The target is a Bola-like protein from Ustilaginomycotina; the sequence shown may be one domain of it.

Target sequence: MSVEESIRAKLTGEFSPAHLFIRNDSSKHAHHAAMVAQGGGNGETHFFVELVSDAFAGKTHIARHRAVNALLAPEFERGLHALSLRLKTPAEVAKEQQGCCSSQA

The binder is a minibinder of 84 residues, and this is the design that serves as the first parent.

Starting design: GEPSEEEKRAQMLRELEQFKKDAIDYVKWMRKEPGVSDEVLFDQLKYITSDFLKDLNDKNGAKLEMSEDELEEFIKDILKEAKQ

The two are predicted to dock like this:
Amino acid sequence: MSVEESIRAKLTGEFSPAHLFIRNDSSKHAHHAAMVAQGGGNGETHFFVELVSDAFAGKTHIARHRAVNALLAPEFERGLHALSLRLKTPAEVAKEQQGCCSSQA
Amino acid sequence: GEPSEEEKRAQMLRELEQFKKDAIDYVKWMRKEPGVSDEVLFDQLKYITSDFLKDLNDKNGAKLEMSEDELEEFIKDILKEAKQ
């Protein structure tokens, strides 16, 4: 199971998200064979995750980040190096859409 | 209630101090994980702090804003205090 598949499975099971988007950004930052040769298989070192879940309601932003990072601790041992997180509730997403013109997301 | 502007500001500053304490603890906890760099922590704290300030301002009907330089200094202080 890849790091990305592990992340997706854990986040889905723990938070039952209304929306989950995961993007591997590793190749955008390094085109060298050295990134491939580091281990961890497929250059799975940099990820962007957008997670929208009601489970975050009533939690501070620090509490949200703590929960996700704790859940994904084994993935950091497997070579995950950078994890950019956008952790929101559906209500927060709706509020952002009210205040912003549509753009290509 | 409708607190005065001075009371609102004092409450907002107390909440910011509590946030800073929580952020220091978060950094200490995160540094226990292998592979977590200060660059990752700095980037995450920028998002966390910006979202916190937005929520704080909305809640109190006032504006406590940080310039980019002030935000950077605030985060650097958190990272420094978390080193012990």

Everything here, structures and outcomes alike, is a computed prediction; no binding has been measured.

In the predicted complex, two binder helices lie against a target helix and a neighbouring strand. From helix 1, binder Phe19, Tyr26 and Trp29 cover the target helix around Ile62, His65, Arg66, Asn69 and Ala70. Tyr26 also hydrogen-bonds to target Asn69, and binder Met30 packs on that same residue. At the turn, binder Pro34 rests on target Glu77, the backbone of Gly35 hydrogen-bonds to target His81, and Val36 meets target Phe76. From helix 2, binder Val40 packs on target Ala82, the Gln44 side chain hydrogen-bonds to the backbone of target Leu83, and Tyr47 lies on target Arg86. Binder Ile48 packs among target His61, Ile62 and His65, while Asp51 and Asp55 both meet target His61.

Each trial changes the parent, meaning the best design so far.

## Trial 1: positions 35 and 47

The replacements are glycine 35 to serine, in the loop, and tyrosine 47 to glutamate, on helix 2. Gly35 offers a backbone hydrogen bond to target His81; Tyr47 packs on target Arg86.

I'd call this pair neutral for binding the target, as far as the prediction goes. The parent stays as it was.

Ser35 keeps the backbone hydrogen bond, which does not depend on the side chain. Glu47 exchanges aromatic packing for a salt bridge with target Arg86. Probably the opposite charge roughly repays the lost ring contact.

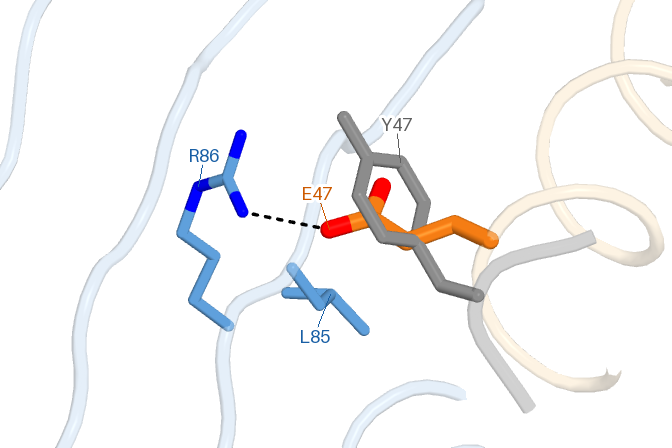
Close-up of tyrosine 47 to glutamate near target Leu85 and Arg86, with the old side chain gray, the new one orange and the target's residues blue. Only one of the repeated predictions is pictured each time, with dashes for its possible hydrogen bonds; only those that persist from model to model count as bonds in the text.

## Trial 2: positions 23 and 25

Both replacements sit on helix 1: alanine 23 to arginine and aspartate 25 to serine. Ala23 only grazes target Ile62, and Asp25 only grazes target Arg66.

Next to the parent, the double variant is predicted to bind the target far worse. Neither replacement is kept.

The variant has no reliably predicted placement, so its new contacts cannot be read. One plausible reason is charge: the pair adds a positive side chain and removes a negative one close to the target's positive Arg66. The two effects are not separated.

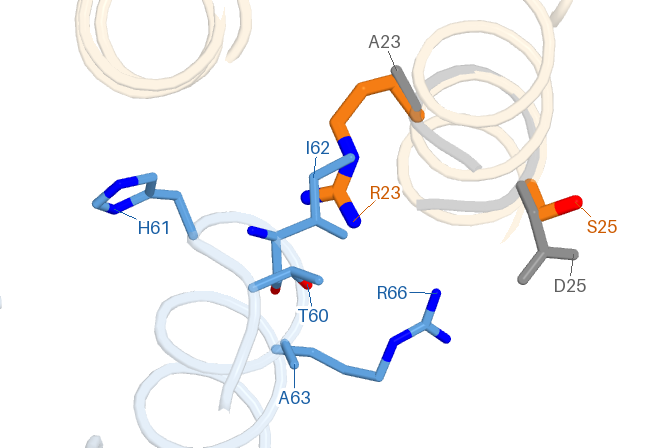
Close-up of aspartate 25 to serine and alanine 23 to arginine, laid onto the earlier design's pose, with target Ile62 and Arg66 among the residues drawn.

## Trial 3: positions 44 and 48

On helix 2, the replacements are glutamine 44 to methionine and isoleucine 48 to serine. The Gln44 side chain hydrogen-bonds to the backbone of target Leu83, and Ile48 packs on target His61, Ile62 and His65.

Following these replacements, the modelled complex shows impaired binding, a plain loss. The parent is unchanged.

The prediction does not settle on a pose for either new side chain. Serine is smaller and more polar than isoleucine, so it likely gives poorer cover to target Ile62. How much Met44 contributes is unknown.

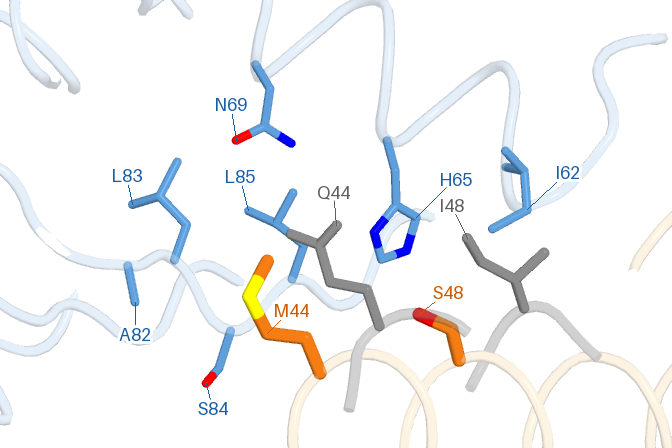
Close-up of isoleucine 48 to serine and glutamine 44 to methionine, with target Ile62, His65 and Leu83 among the residues drawn.

## Trial 4: positions 23 and 44

The replacements are alanine 23 to methionine, on helix 1, and glutamine 44 to leucine, on helix 2. Ala23 lightly touches target Ile62; the Gln44 side chain holds its hydrogen bond to the backbone of target Leu83.

Note: this pair is expected to weaken the complex with the target, and by a large margin. The parent carries on without it.

Again the variant's pose is too uncertain to give contacts, so the size of the drop is not explained. Leucine cannot form glutamine's side-chain hydrogen bonds, which may contribute, but Met23 arrives at the same time and could matter as much.

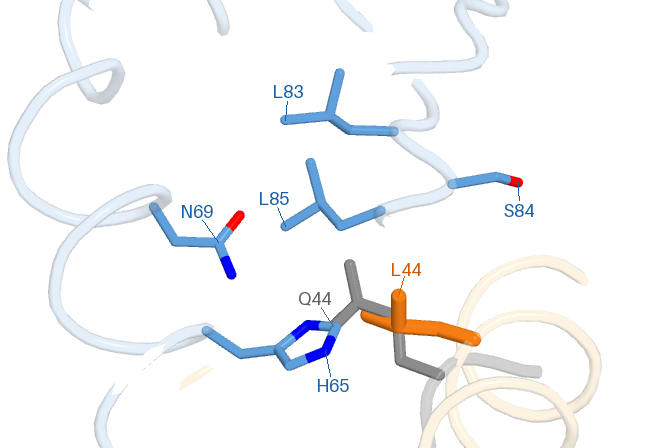
Close-up of glutamine 44 to leucine, with target His65, Asn69 and Leu83 among the residues drawn.

## Trial 5: positions 26 and 51

The replacements are tyrosine 26 to methionine, on helix 1, and aspartate 51 to asparagine, on helix 2. Tyr26 packs on target Ile62, His65 and Arg66 and hydrogen-bonds to target Asn69. Asp51 packs on target His61.

I'd call this pair a clear loser for binding the target, by prediction. Both positions revert to the parent's residues.

No trustworthy pose emerges for the variant. Methionine has no aromatic ring to lay against the histidine and arginine, a likely part of the loss. Asn51 also gives up a negative charge near target His61, and the trial cannot apportion the blame.

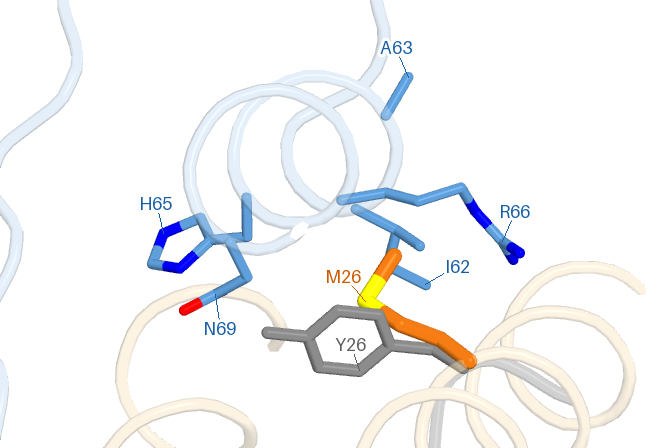
Close-up of tyrosine 26 to methionine, laid onto the earlier design's pose, with target Ile62, His65, Arg66 and Asn69 among the residues drawn.

## Trial 6: positions 26 and 55

The replacements are tyrosine 26 to phenylalanine, on helix 1, and aspartate 55 to glutamate, on helix 2. Tyr26 has the packing and hydrogen bond described in trial 5; Asp55 hydrogen-bonds to target His61.

Next to the parent, the new variant is predicted to bind the target better. Both replacements are carried forward, and this design becomes the parent.

Phe26 still packs on target Ile62, His65 and Arg66, without the bond to Asn69. Glu55 keeps its hydrogen bond to target His61, though it sits near the like-charged target Glu92. Elsewhere, binder Glu39 and Asp43 gain hydrogen bonds to target His81 and Ser84, and Val40 packs on target Phe76. The ring seems to matter more than the hydroxyl at position 26, but the gain belongs to the pair.

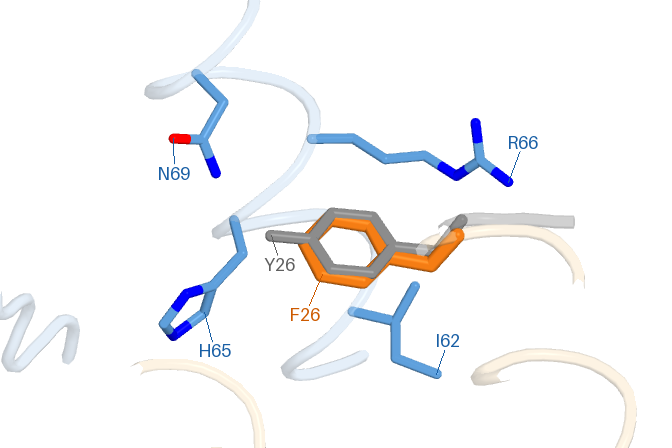
Close-up of tyrosine 26 to phenylalanine beside target Ile62, His65, Arg66 and Asn69.

## Trial 7: positions 40 and 47

On helix 2, the replacements are valine 40 to tryptophan and tyrosine 47 to phenylalanine. Val40 packs on target Phe76 and Ala82, and Tyr47 on target Arg86.

Following these replacements, the predicted complex shows impaired binding, again a plain loss. The parent keeps Val40 and Tyr47.

Trp40 holds target Ala82 but not Phe76, and Phe47 merely brushes target Ser84 and Leu85. Binder Asp22 and Ala23 now pack on target Ile62, and the backbone of Gly35 bonds to target His81. Against that, Glu39, Asp43 and Gln44 lose hydrogen bonds to target His81, Ser84 and Asn69. Tryptophan is probably too bulky to replace valine without disturbing its neighbours.

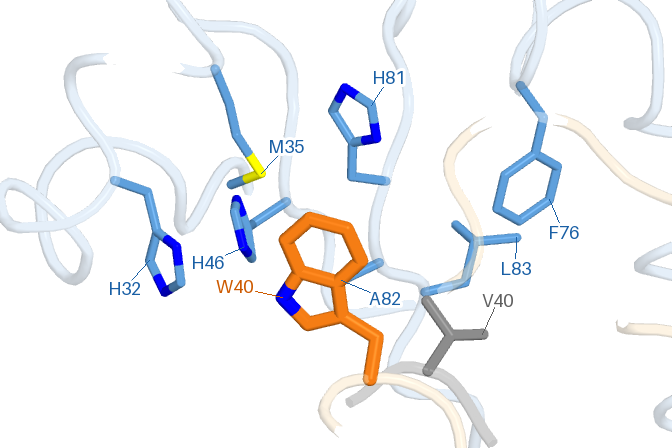
Close-up of valine 40 to tryptophan, with target Phe76, His81 and Ala82 among the residues drawn.

## Trial 8: positions 19 and 48

The replacements are phenylalanine 19 to methionine, on helix 1, and isoleucine 48 to threonine, on helix 2. Phe19 packs on target Ile62; Ile48 packs on target His61, Ile62 and His65.

Note: this pair is expected to weaken the complex with the target greatly. The parent is retained.

The model cannot place the variant with any assurance. Threonine, like the serine of trial 3, is smaller and more polar than isoleucine, which may leave target Ile62 less well covered. Met19 changes a second contact to that residue, so the cause remains shared.

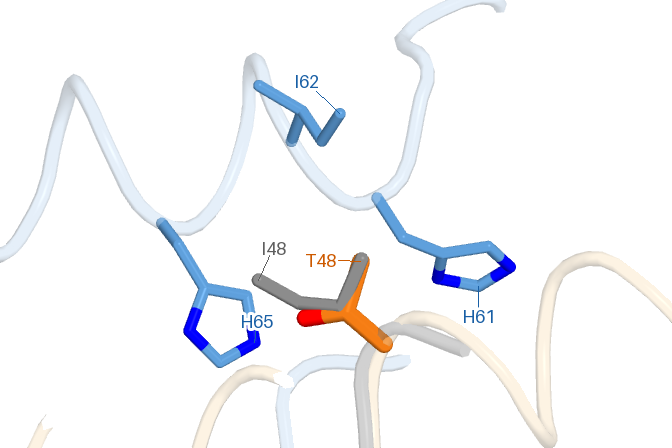
Close-up of isoleucine 48 to threonine, laid onto the earlier design's pose, beside target His61, Ile62 and His65.

## Trial 9: positions 26 and 30

Helix 1 takes both replacements: phenylalanine 26 to alanine and methionine 30 to tyrosine. Phe26 packs on target Ile62, His65 and Arg66, and Met30 packs on target Asn69.

I'd call this pair a loser for binding the target, with a large predicted drop. Phe26 and Met30 stay in the parent.

The pose is unreliable once more. Alanine is far too small to replace the ring's broad contact, a likely contributor. The effect of Tyr30 by itself remains unknown.

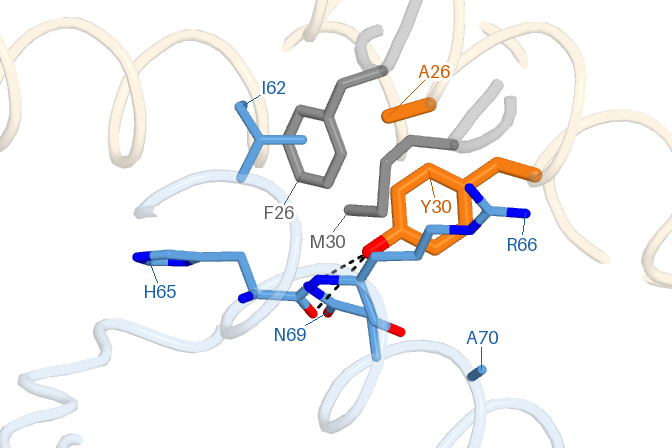
Close-up of methionine 30 to tyrosine and phenylalanine 26 to alanine, with target Ile62, His65, Arg66 and Asn69 among the residues drawn.

## Trial 10: positions 29 and 35

The replacements are tryptophan 29 to phenylalanine, on helix 1, and glycine 35 to lysine, in the loop. Trp29 packs on target Arg66, Asn69 and Ala70. In this parent, Gly35 touches target Phe76 and Leu80 only lightly.

Next to the parent, this variant is predicted to bind the target worse. It is set aside.

Phe29 keeps its packing on target Arg66 but loses Asn69 and Ala70, while Lys35 finds no lasting partner. Binder Pro34 moves from target Glu77 to Ala73, and Gln44 no longer packs on target His65. The smaller ring at position 29 probably covers too little, though Lys35 may share the cost.

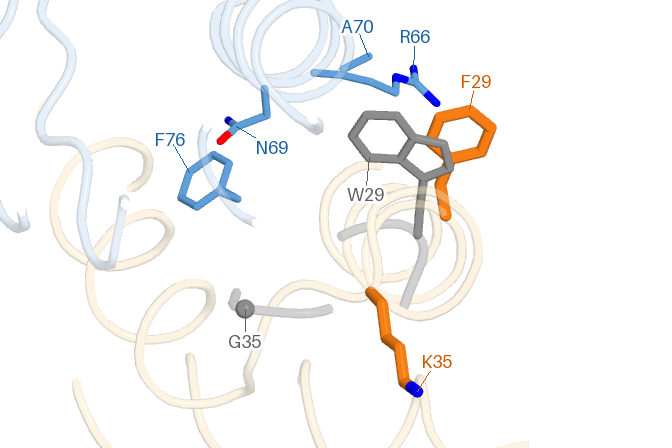
Close-up of tryptophan 29 to phenylalanine and glycine 35 to lysine near target Arg66, Asn69, Ala70 and Phe76.

## Trial 11: positions 44 and 47

On helix 2, the replacements are glutamine 44 to asparagine and tyrosine 47 to aspartate. In this parent, Gln44 hydrogen-bonds to target His65, Asn69 and the backbone of Leu83, and packs on target His65 and Leu85. Tyr47 packs on target Arg86.

Following the two replacements, the complex is predicted to show impaired binding, a plain loss. The parent does not change.

Asn44 keeps only the hydrogen bond to target His65, and Asp47 just brushes target Leu85. The backbone of Gly35 regains target His81, but Glu39, Val40 and Asp43 lose their contacts with target His81, Phe76 and Ser84. Both new side chains are shorter, which likely limits their reach.

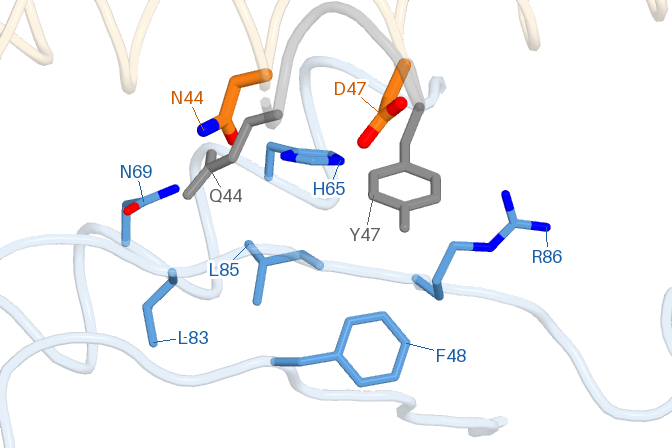
Close-up of glutamine 44 to asparagine and tyrosine 47 to aspartate, with target His65, Asn69, Leu83 and Arg86 among the residues drawn.

## Trial 12: positions 43 and 47

On helix 2, the replacements are aspartate 43 to histidine and tyrosine 47 to glutamine. Asp43 packs on and hydrogen-bonds to target Ser84; Tyr47 packs on target Arg86.

Note: this pair is expected to leave the complex with the target about unchanged. The parent remains in place.

His43 touches target Ser84 only faintly, Gln47 does little more with target Leu85 and Arg86, and binder Asp51 loses a salt bridge with Arg86. The contacts alone would suggest a cost; why none is predicted is unclear.

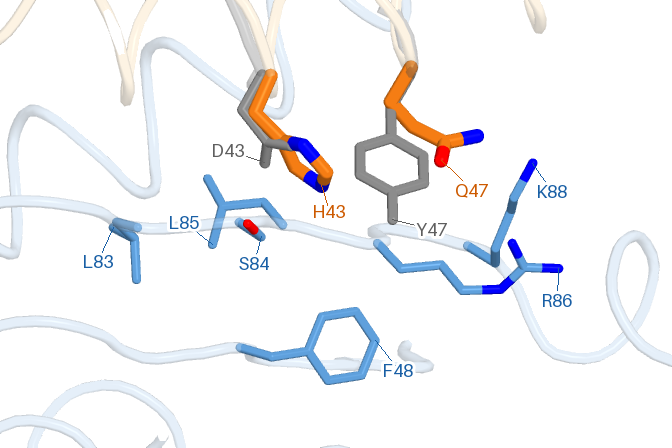
Close-up of aspartate 43 to histidine and tyrosine 47 to glutamine, with target Ser84, Leu85 and Arg86 among the residues drawn.

## Trial 13: positions 34 and 52

The replacements are proline 34 to leucine, at the end of helix 1, and phenylalanine 52 to tryptophan, on helix 2. Pro34 packs on target Glu77; Phe52 only skims target His61.

I'd call this pair a winner for binding the target, on the prediction. Both replacements enter the new parent.

Leu34 packs on target Asn69, Ala73 and Phe76, while Trp52 touches His61 as lightly as before. Binder Glu33 is no longer close to the like-charged target Glu77, but Glu39 and Val40 lose contacts with target His81 and Phe76. Nonpolar Leu34 suits Ala73 and Phe76 better than proline suited a charged glutamate, a likely source of the gain, though it is not isolated.

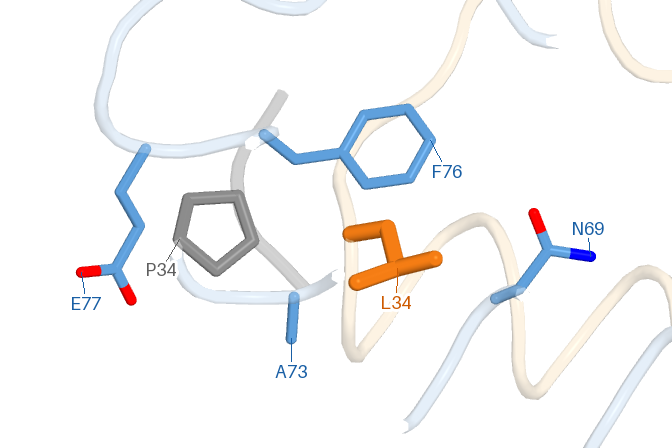
Close-up of proline 34 to leucine beside target Asn69, Ala73, Phe76 and Glu77.

## Trial 14: positions 43 and 55

On helix 2, the replacements are aspartate 43 to phenylalanine and glutamate 55 to tyrosine. Asp43 hydrogen-bonds to target Ser84. Glu55 packs on and hydrogen-bonds to target His61, close to target Glu92.

Next to the parent, this variant is predicted to bind the target worse. Asp43 and Glu55 remain.

Phe43 hardly meets target Ser84, and Tyr55 packs on His61 without the hydrogen bond. Binder Asp51 and Trp52 pick up contacts with His61, and Asp22 with target Ile62, but Gln44 loses its contacts with target His65 and Asn69. Losing the acid's polar link to His61 may hurt, although Phe43 changes too.

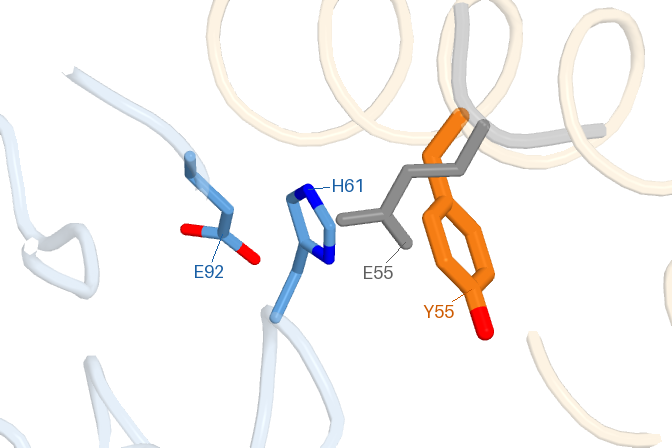
Close-up of glutamate 55 to tyrosine beside target His61 and Glu92.

## Trial 15: positions 19 and 23

On helix 1, the replacements are phenylalanine 19 to isoleucine and alanine 23 to tyrosine. Phe19 packs on target Ile62, which Ala23 barely reaches.

Following this pair, the predicted complex shows essentially unchanged binding. The parent stays.

Ile19 has no steady contact with the target, whereas Tyr23 now packs on Ile62. The likely reading is an exchange: one aromatic side chain takes over the cover another gave.

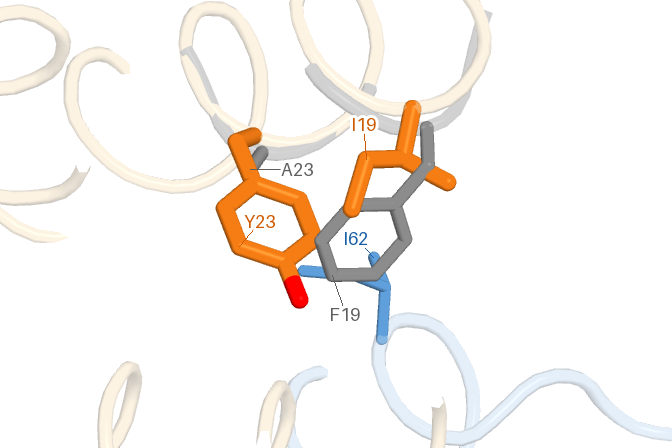
Close-up of alanine 23 to tyrosine and phenylalanine 19 to isoleucine beside target Ile62.

## Trial 16: positions 44 and 52

On helix 2, the replacements are glutamine 44 to glutamate and tryptophan 52 to leucine. Gln44 hydrogen-bonds to target His65, Asn69 and the backbone of Leu83, and packs on His65. Trp52 only skims target His61.

Note: this pair is expected to strengthen the complex with the target. Both replacements are kept.

Glu44 makes only light contact with target His65, Leu83, Ser84 and Leu85. Leu52 packs on His61, and binder Asp22 packs on target Ile62, while Asp43 loses its hydrogen bond to Ser84. The more compact leucine may sit better against His61, but the gain cannot be assigned to it alone.

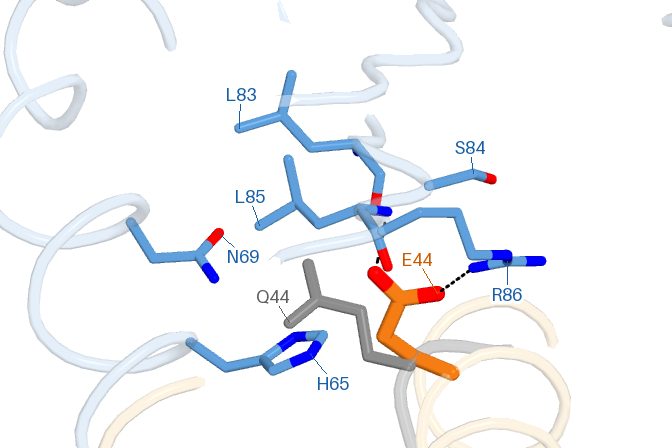
Close-up of glutamine 44 to glutamate, with target His65, Asn69, Leu83 and Arg86 among the residues drawn.

## The final design

The variant from trial 16 is the overall best, predicted to bind far better than the starting design. It carries Phe26, Leu34, Glu44, Leu52 and Glu55.

Final design: GEPSEEEKRAQMLRELEQFKKDAIDFVKWMRKELGVSDEVLFDELKYITSDLLKELNDKNGAKLEMSEDELEEFIKDILKEAKQ

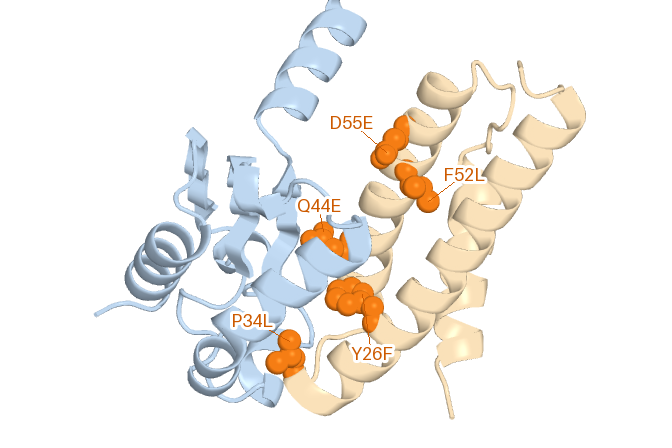
The whole final complex, target pale blue and binder pale orange, with the side chains that differ from the start shown as orange spheres.

## What this target wants from a binder

The predictions favor an aromatic and nonpolar face on helix 1. Position 26 wants a ring over target Ile62, His65 and Arg66: phenylalanine appears in a favored pair, methionine and alanine in poor ones. Tryptophan at 29 covers Arg66, Asn69 and Ala70, and leucine at 34 suits Ala73 and Phe76. Target Ile62 also needs cover from position 19 or 23, where an aromatic side chain can serve. Asp25 is worth keeping, since it forms a salt bridge with target Arg66 in the final complex.

On helix 2, the predictions favor isoleucine at 48, valine at 40, and an acid at 55 to bond with target His61. Leucine at 52 adds packing there. Position 47 is more forgiving: glutamate and glutamine both appear in neutral pairs. Position 44 is harder to read, but glutamate is the only replacement there that belongs to a favored pair.

What to avoid, on these predictions, is a small polar side chain at 48, a bulky one at 40, or a loss of aromatic cover at 26. Because every trial changes two positions, these remain leanings, not isolated effects.